# Reading a minibinder's interface with the antitoxin HicB

The starting design is a helical minibinder of 65 residues that rests its first two helices against the antitoxin HicB from Enterococcus faecium. Every structure here is predicted, and every outcome is computed from those predictions rather than measured.

Target sequence: MKYFFCAVFEWKGNEYAVKFPDFPDLYTHGETLEDAFEMAQEVLEGYLVLLELQEKEIPSPTPVQELNARIKRSENVNLFVVKANTKVAKARNKQNYDRKSVTVEHYLNVLAAEENINLSKALNDLLREKLI

Starting design: SPALEYFQILLKSAIYMGKIDRLAEHVAKIFTKEDKEEALEYVKEQAKTDPKNREALEKLIKLLQ

Predicted structure:
Amino acid sequence: MKYFFCAVFEWKGNEYAVKFPDFPDLYTHGETLEDAFEMAQEVLEGYLVLLELQEKEIPSPTPVQELNARIKRSENVNLFVVKANTKVAKARNKQNYDRKSVTVEHYLNVLAAEENINLSKALNDLLREKLI
Amino acid sequence: SPALEYFQILLKSAIYMGKIDRLAEHVAKIFTKEDKEEALEYVKEQAKTDPKNREALEKLIKLLQ
Repeated sequence: MKYFFCAVFEWKGNEYAVKFPDFPDLYTHGETLEDAFEMAQEVLEGYLVLLELQEKEIPSPTPVQELNARIKRSENVNLFVVKANTKVAKARNKQNYDRKSVTVEHYLNVLAAEENINLSKALNDLLREKLI
Repeated sequence: SPALEYFQILLKSAIYMGKIDRLAEHVAKIFTKEDKEEALEYVKEQAKTDPKNREALEKLIKLLQ
């Protein structure tokens, strides 16, 4: 499933600390904003996957408007929305390949053979680009 | 396992931020007995191979038992 939860990012002078108002036990950090966002997504997805597998209740996200009123904002404290996709996260934990039959236009099949293109790799690269 | 993968991510931040007690309490509330045992074995192995964080990891081992 797709989820959207707000996170509080605080710049500590040398790194970002991240907390989740809806999940008091979730926290992470990063040296850059990009690192902190990546870690925030990973920890949120990991926890939500665990809750889904255990069939535990997942709270509704607190509306951003309500959090904006409650969180003391400053130049070093900002509120960002973090997206999580538990279907993608669960699929990544599998090390399996499926066999699929596909139809390829003849001229493309001839050209791909001439270039020694690995069709399985090309298909997976395209699917990752479109879906992730 | 999904529980172990989640634990590994959270452990990294817990060590850095000094939240070992909070992590142990969270695990006690959320993890099954089997998942907790798997996390404990992971922490024991990390304590052998990460001398920088050994003290924090040994504290966590005591708390998870």

On the binder's first helix, Y6 lies among target L26, G46, Y47 and L50, while S13 hydrogen-bonds to T28 and H29 on a target strand. Binder L10, A14 and K19 gather around target Y27. From the second helix, H26 hydrogen-bonds to target D25.

Each mutant carries one or more swaps in the binder and is compared with the running best, initially the starting design. Swaps are carried forward only when a mutant takes over that role.

## The rim near target Q54 and the strand around target Y27

What happens with D35H, at a third-helix aspartate that only grazes target Q54?

Result: The modelled interface deteriorates, and the binder cannot be placed reliably. The swap removes a negative charge, but so faint a contact does not explain the loss.

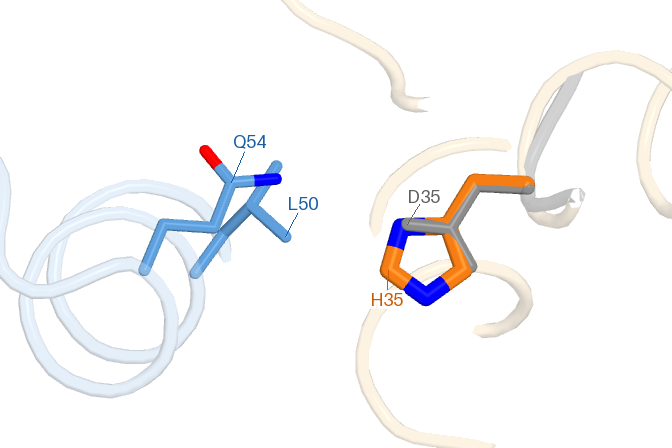
D35H laid onto the earlier design's pose, with the old side chain gray, the new one orange and target L50 and Q54 blue. Dashes in these pictures mark polar contacts in a single prediction; the text counts only contacts that most of the models share.

Binder S13 hydrogen-bonds to target T28 and H29, and both it and K19 touch target Y27. How do S13M and K19R fare together?

Result: This mutant is inferior by the score, and its position is uncertain. Methionine lacks serine's hydroxyl and may crowd the strand, though either swap could be responsible.

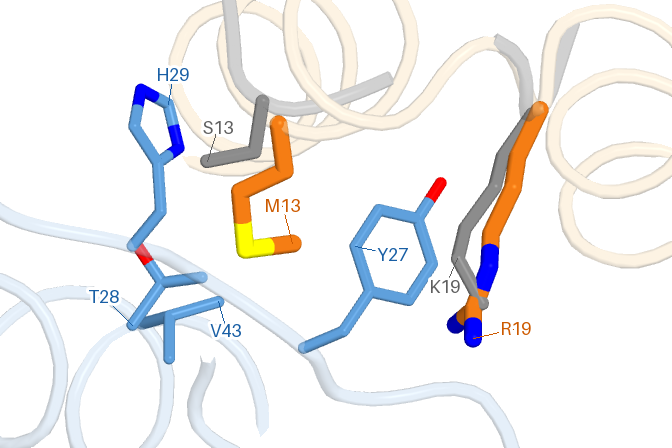
S13M and K19R laid onto the earlier pose, beside target Y27, T28, H29 and V43.

What does L10A do, shortening a leucine that leans against target Y27?

Result: The modelled interface deteriorates, leaving no dependable placement. Alanine is probably too short to cover the aromatic ring as leucine does.

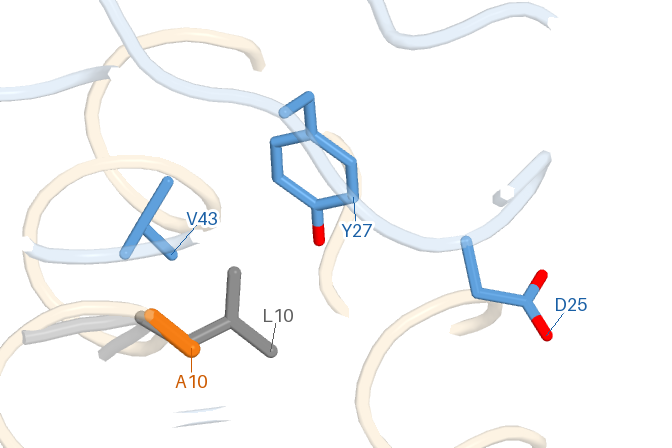
L10A with target D25, Y27 and V43.

Binder A3 brushes target L50, and binder T32 brushes target Q54. What comes of making both more hydrophobic with A3L and T32I?

Result: By the score, the pair is inferior. No trustworthy arrangement emerges, and the light original contacts offer no clear cause.

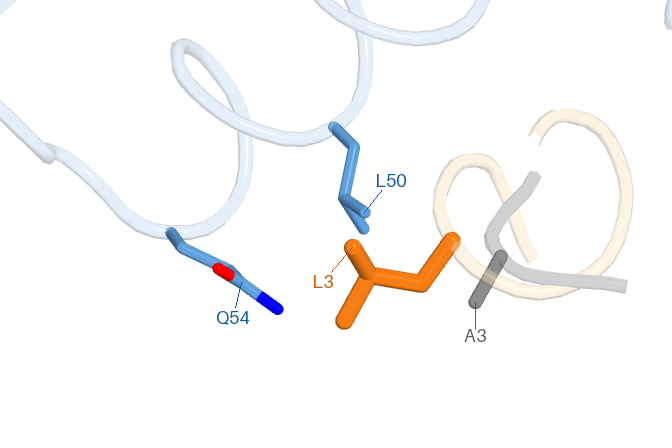
A3L overlaid on the earlier pose, with target L50 and Q54.

What about K12L with F31L, where the lysine skims target H29 and the phenylalanine rests on target L50?

Result: The modelled interface deteriorates, and the docking is unsettled. Leucine may cover target L50 less well than the ring, but its effect cannot be separated from that of K12L.

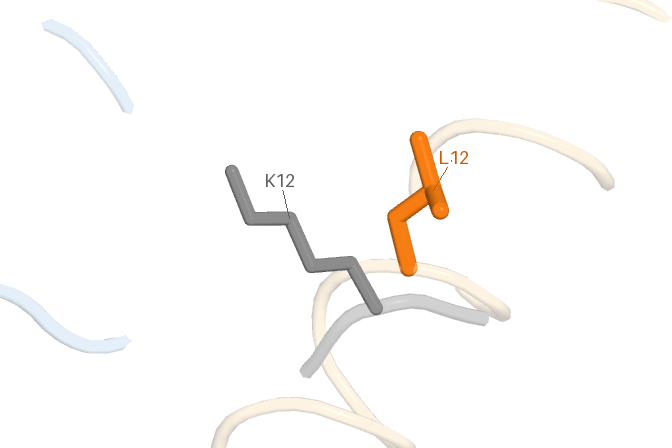
K12L overlaid on the earlier pose, with no target residue near enough to draw.

## Along the first helix and the loop beside target L50

Binder Y16 hydrogen-bonds to target E15 and lies against target E15 and H29. How does the smaller ring of Y16H fare?

Result: The modelled interface improves greatly, and this mutant becomes the running best. Histidine keeps the same contacts, while binder I30 gains one with target L50. The compact ring may let the binder settle more closely, although the local contacts alone do not explain so large a gain.

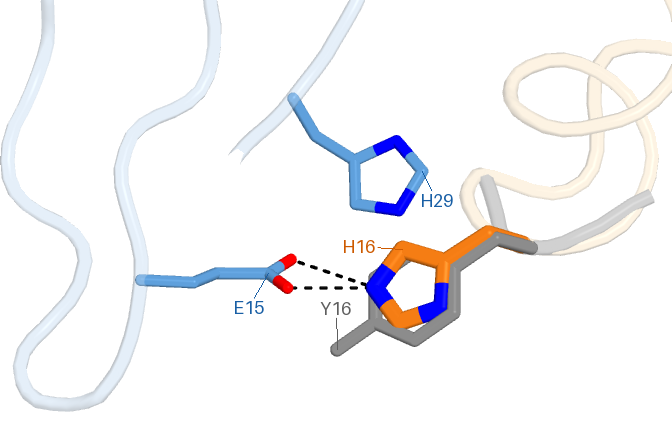
Y16H with target E15 and H29.

Binder P2 touches target L53, and binder F31 touches target L50. What follows from P2D with F31Y?

Result: The mutant is far inferior by the score. D2 meets target V49 and L53 and hydrogen-bonds to target N93, while Y31 stays on target L50. Polar groups may be costly beside this hydrophobic patch despite the added contacts, but neither swap is tested alone.

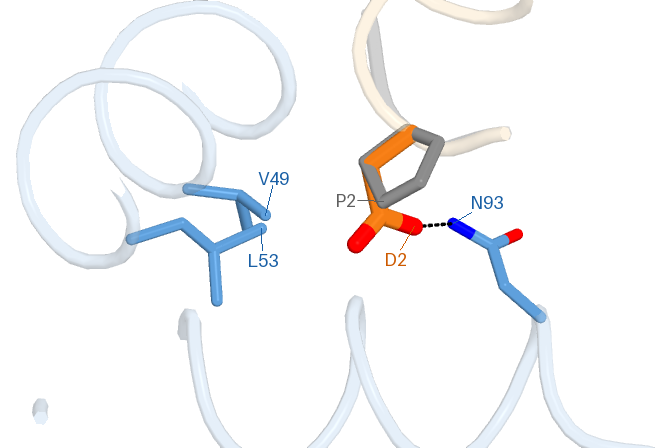
P2D with target V49, L53 and N93.

Does I9V, which trims one carbon from a side chain lying against target E42 and V43, make a difference?

Result: The modelled interface is essentially unchanged, and I9 stays. Valine reaches both partners, suggesting that the extra carbon contributes little.

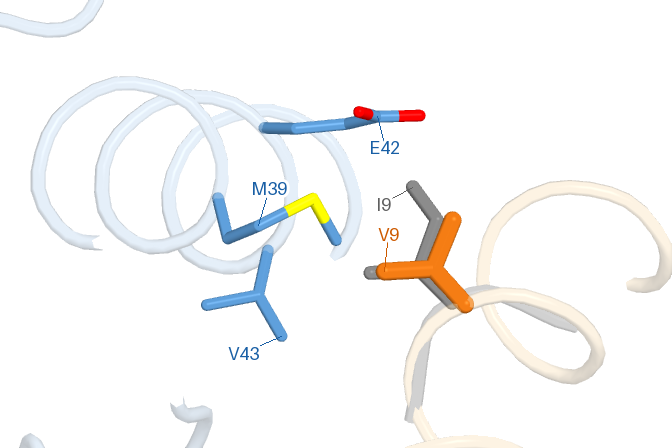
I9V with target M39, E42 and V43.

What if F31S replaces the ring on target L50 with a small polar side chain?

Result: The modelled interface deteriorates sharply, and the binder has no reliable placement. Serine probably provides too little hydrophobic bulk, whether for meeting the target or for supporting the binder's loop.

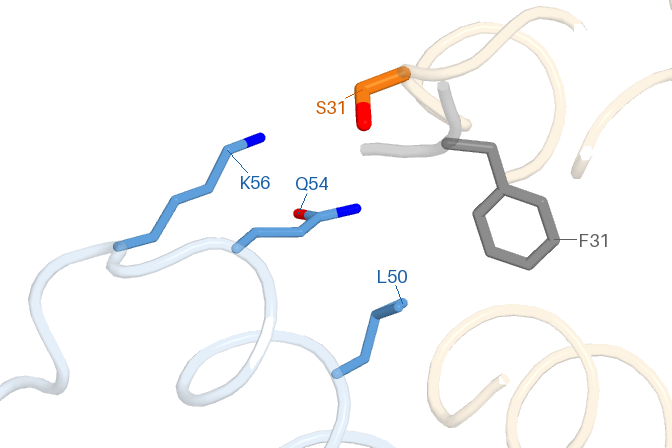
F31S laid onto the earlier pose, near target L50, Q54 and K56.

## The second helix and the target strands

Binder K19 lies along target Y27, while binder K29 just reaches target K56. How do K19A and K29Y fare?

Result: Together they are inferior by the score. A19 still touches target Y27, Y29 only skims target Y47 and K56, and binder I30 gains contact with that lysine. Losing the long chain at 19 or either positive charge might matter, but the cause is unresolved.

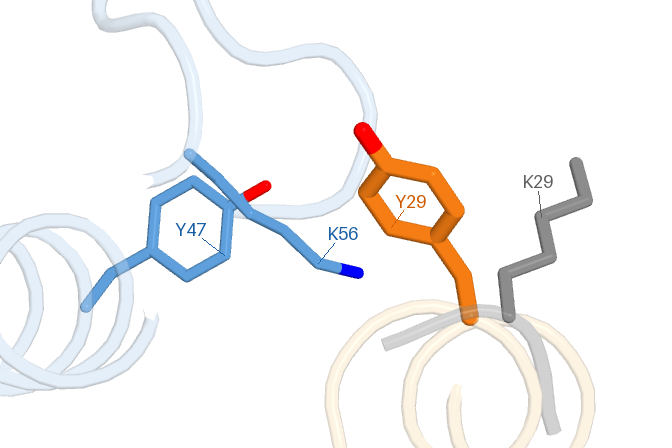
K29Y with target Y47 and K56.

What does K19W do, offering target Y27 an aromatic neighbour in place of lysine?

Result: The modelled interface deteriorates badly. Tryptophan touches target Y27, but binder H26 loses its hydrogen bond to target D25, so the bulky ring may shift the second helix.

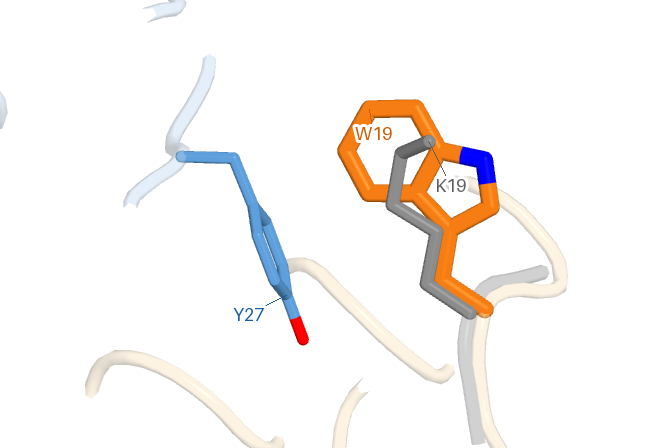
K19W with target Y27.

Binder H16 touches target E15 and H29 and hydrogen-bonds to the former. How does the flexible side chain of H16M compare?

Result: It is far inferior by the score. Methionine retains only target H29, and a new salt bridge between binder R22 and target D25 does not compensate. The lost bond to target E15 is the likely cost.

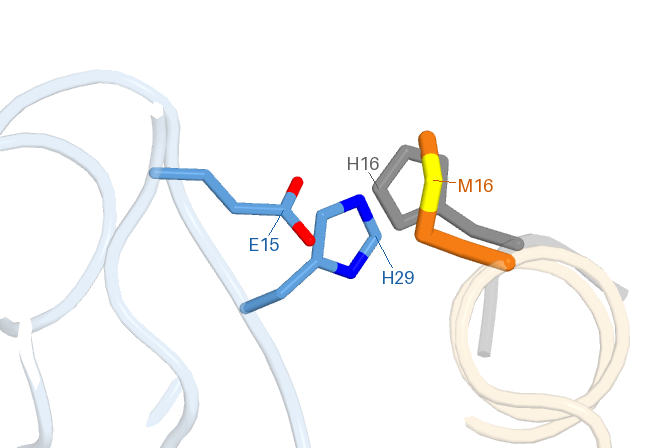
H16M with target E15 and H29.

And H16L, which puts a branched hydrophobic group where histidine meets target E15 and H29?

Result: The modelled interface deteriorates steeply, with no credible docking. Like methionine, leucine has no side-chain donor for the glutamate, which supports a role for that hydrogen bond.

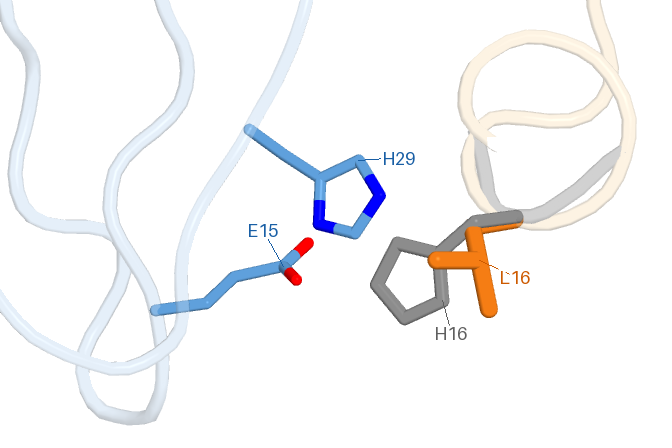
H16L with target E15 and H29.

In the running best, E5 only grazes target N93, and A14 sits against target Y27. What happens with E5Y and A14S?

Result: The mutant is superior by the score and becomes the running best, with both swaps kept. Y5 hydrogen-bonds to target E42, and S14 adds a hydrogen bond to target Y27 while staying against it. Either bond could help, as could removing a negative charge near target E42.

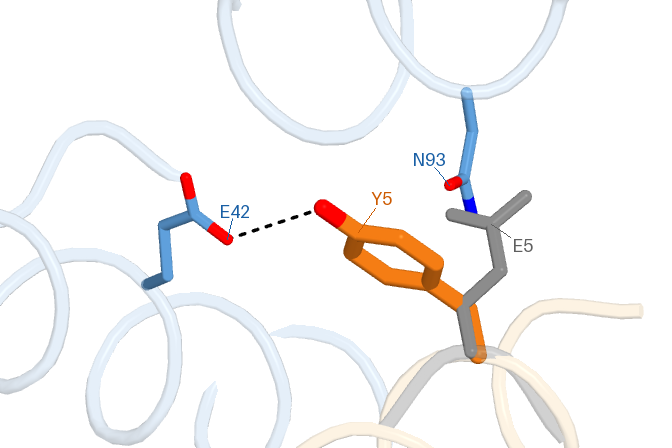
E5Y with target E42 and N93.

## Around target D25 and Y47

Binder K29 now forms a salt bridge with target D25. What does K29R change?

Result: The two designs are about level by the score, so K29 remains. Arginine makes the same bridge, suggesting that either positive group serves.

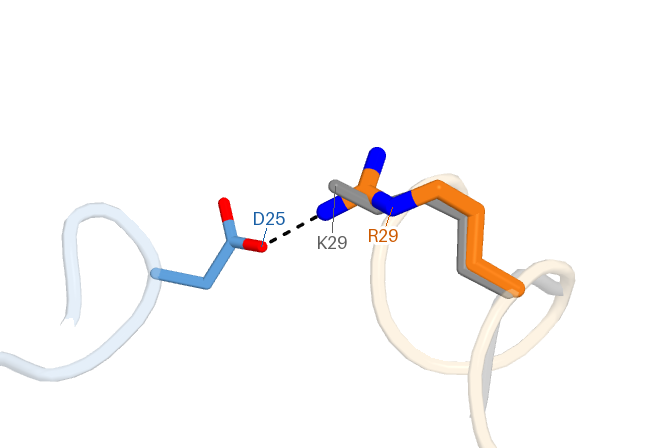
K29R with target D25.

Binder H26 hydrogen-bonds to target D25 and nestles against target D25 and Y47. How does H26Y fare?

Result: The modelled interface deteriorates severely. Tyrosine keeps both neighbours but loses the bond. Binder A3 and M17 gain contacts, while binder P2 leaves target L53 and binder Y6 leaves target L26 and Y47, suggesting that the larger ring tilts the binder.

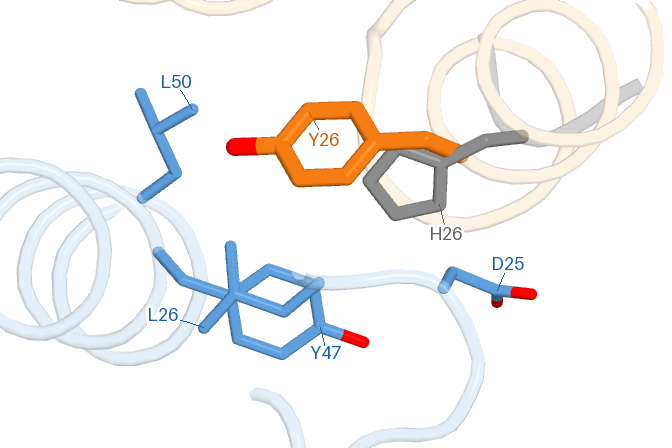
H26Y with target D25, L26, Y47 and L50.

What if H26K puts a positive charge where histidine meets target D25 and Y47?

Result: By the score, this mutant is far inferior. Lysine touches target D25 without the hydrogen bond and loses target Y47. Binder K29 also loses its salt bridge, though binder S13 and K19 gain strand contacts. Histidine's combination of a compact ring and a well-placed polar group seems to matter more than charge.

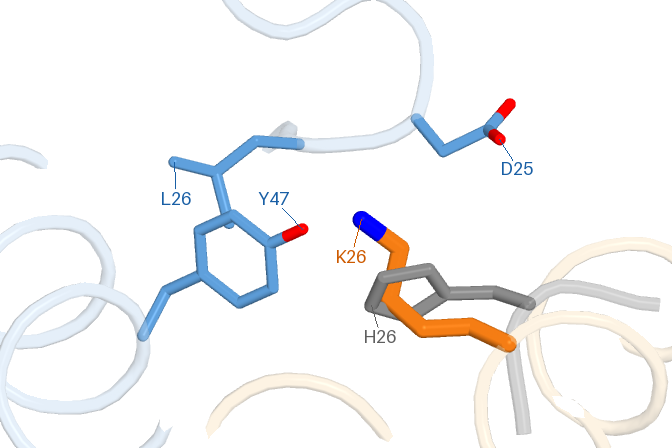
H26K with target D25, L26 and Y47.

Binder I30 contacts target Y47 and L50 and makes a backbone hydrogen bond to target Q54. What comes of moving its branch point with I30L?

Result: The modelled interface improves, giving a new running best. Leucine keeps target Y47 and the backbone bond. Both it and binder F31 are now out of contact with target L50, which binder A3 meets instead. The gain may reflect a more comfortable fit against the target helix.

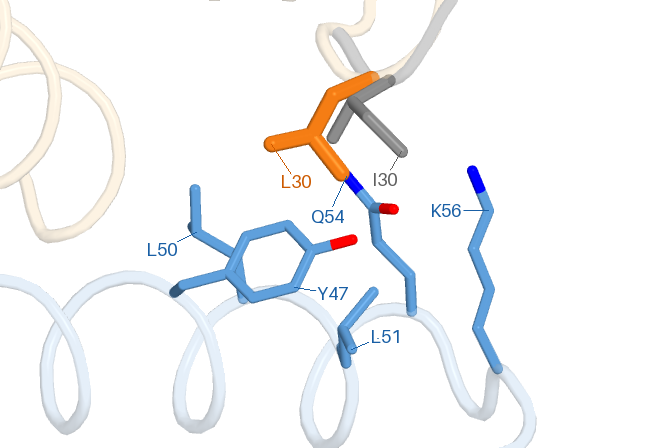
I30L with target Y47, L50, L51, Q54 and K56.

## The interface as a whole

The overall best carries E5Y, A14S, Y16H and I30L. It is far superior to the start by the score, and its interface is predicted with confidence.

Final design: SPALYYFQILLKSSIHMGKIDRLAEHVAKLFTKEDKEEALEYVKEQAKTDPKNREALEKLIKLLQ

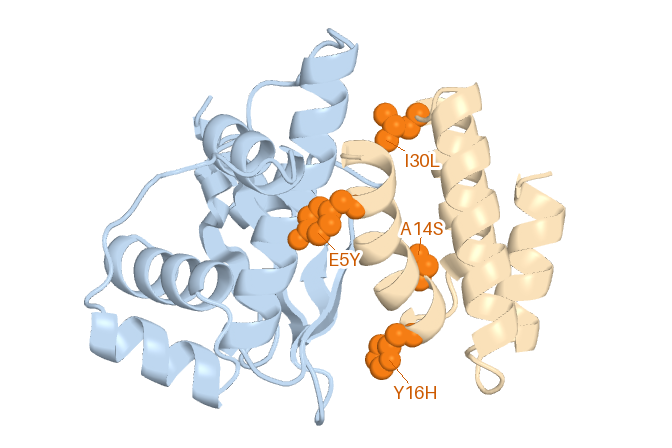
The final complex, with the target pale blue, the binder pale orange and the side chains that differ from the start as orange spheres.

The predictions favor a binder that covers target Y27 and the hydrophobic helix face of target V43, Y47 and L50. Binder Y6, L10 and L30 supply much of this cover, with isoleucine or valine at 9. Phenylalanine is the safest choice at 31, since every mutant replacing it is inferior, although its contact with target L50 is absent from the final model.

Around that core, the models favor well-placed polar groups: histidine at 16 for target E15, histidine at 26 and lysine or arginine at 29 for target D25, and the original serine at 13 against the strand. Tyrosine at 5 and serine at 14 are supported as a pair. The predictions argue against nonpolar side chains at 16, tyrosine or lysine at 26, tryptophan at 19, and shrinking 10 or 31 to a small residue.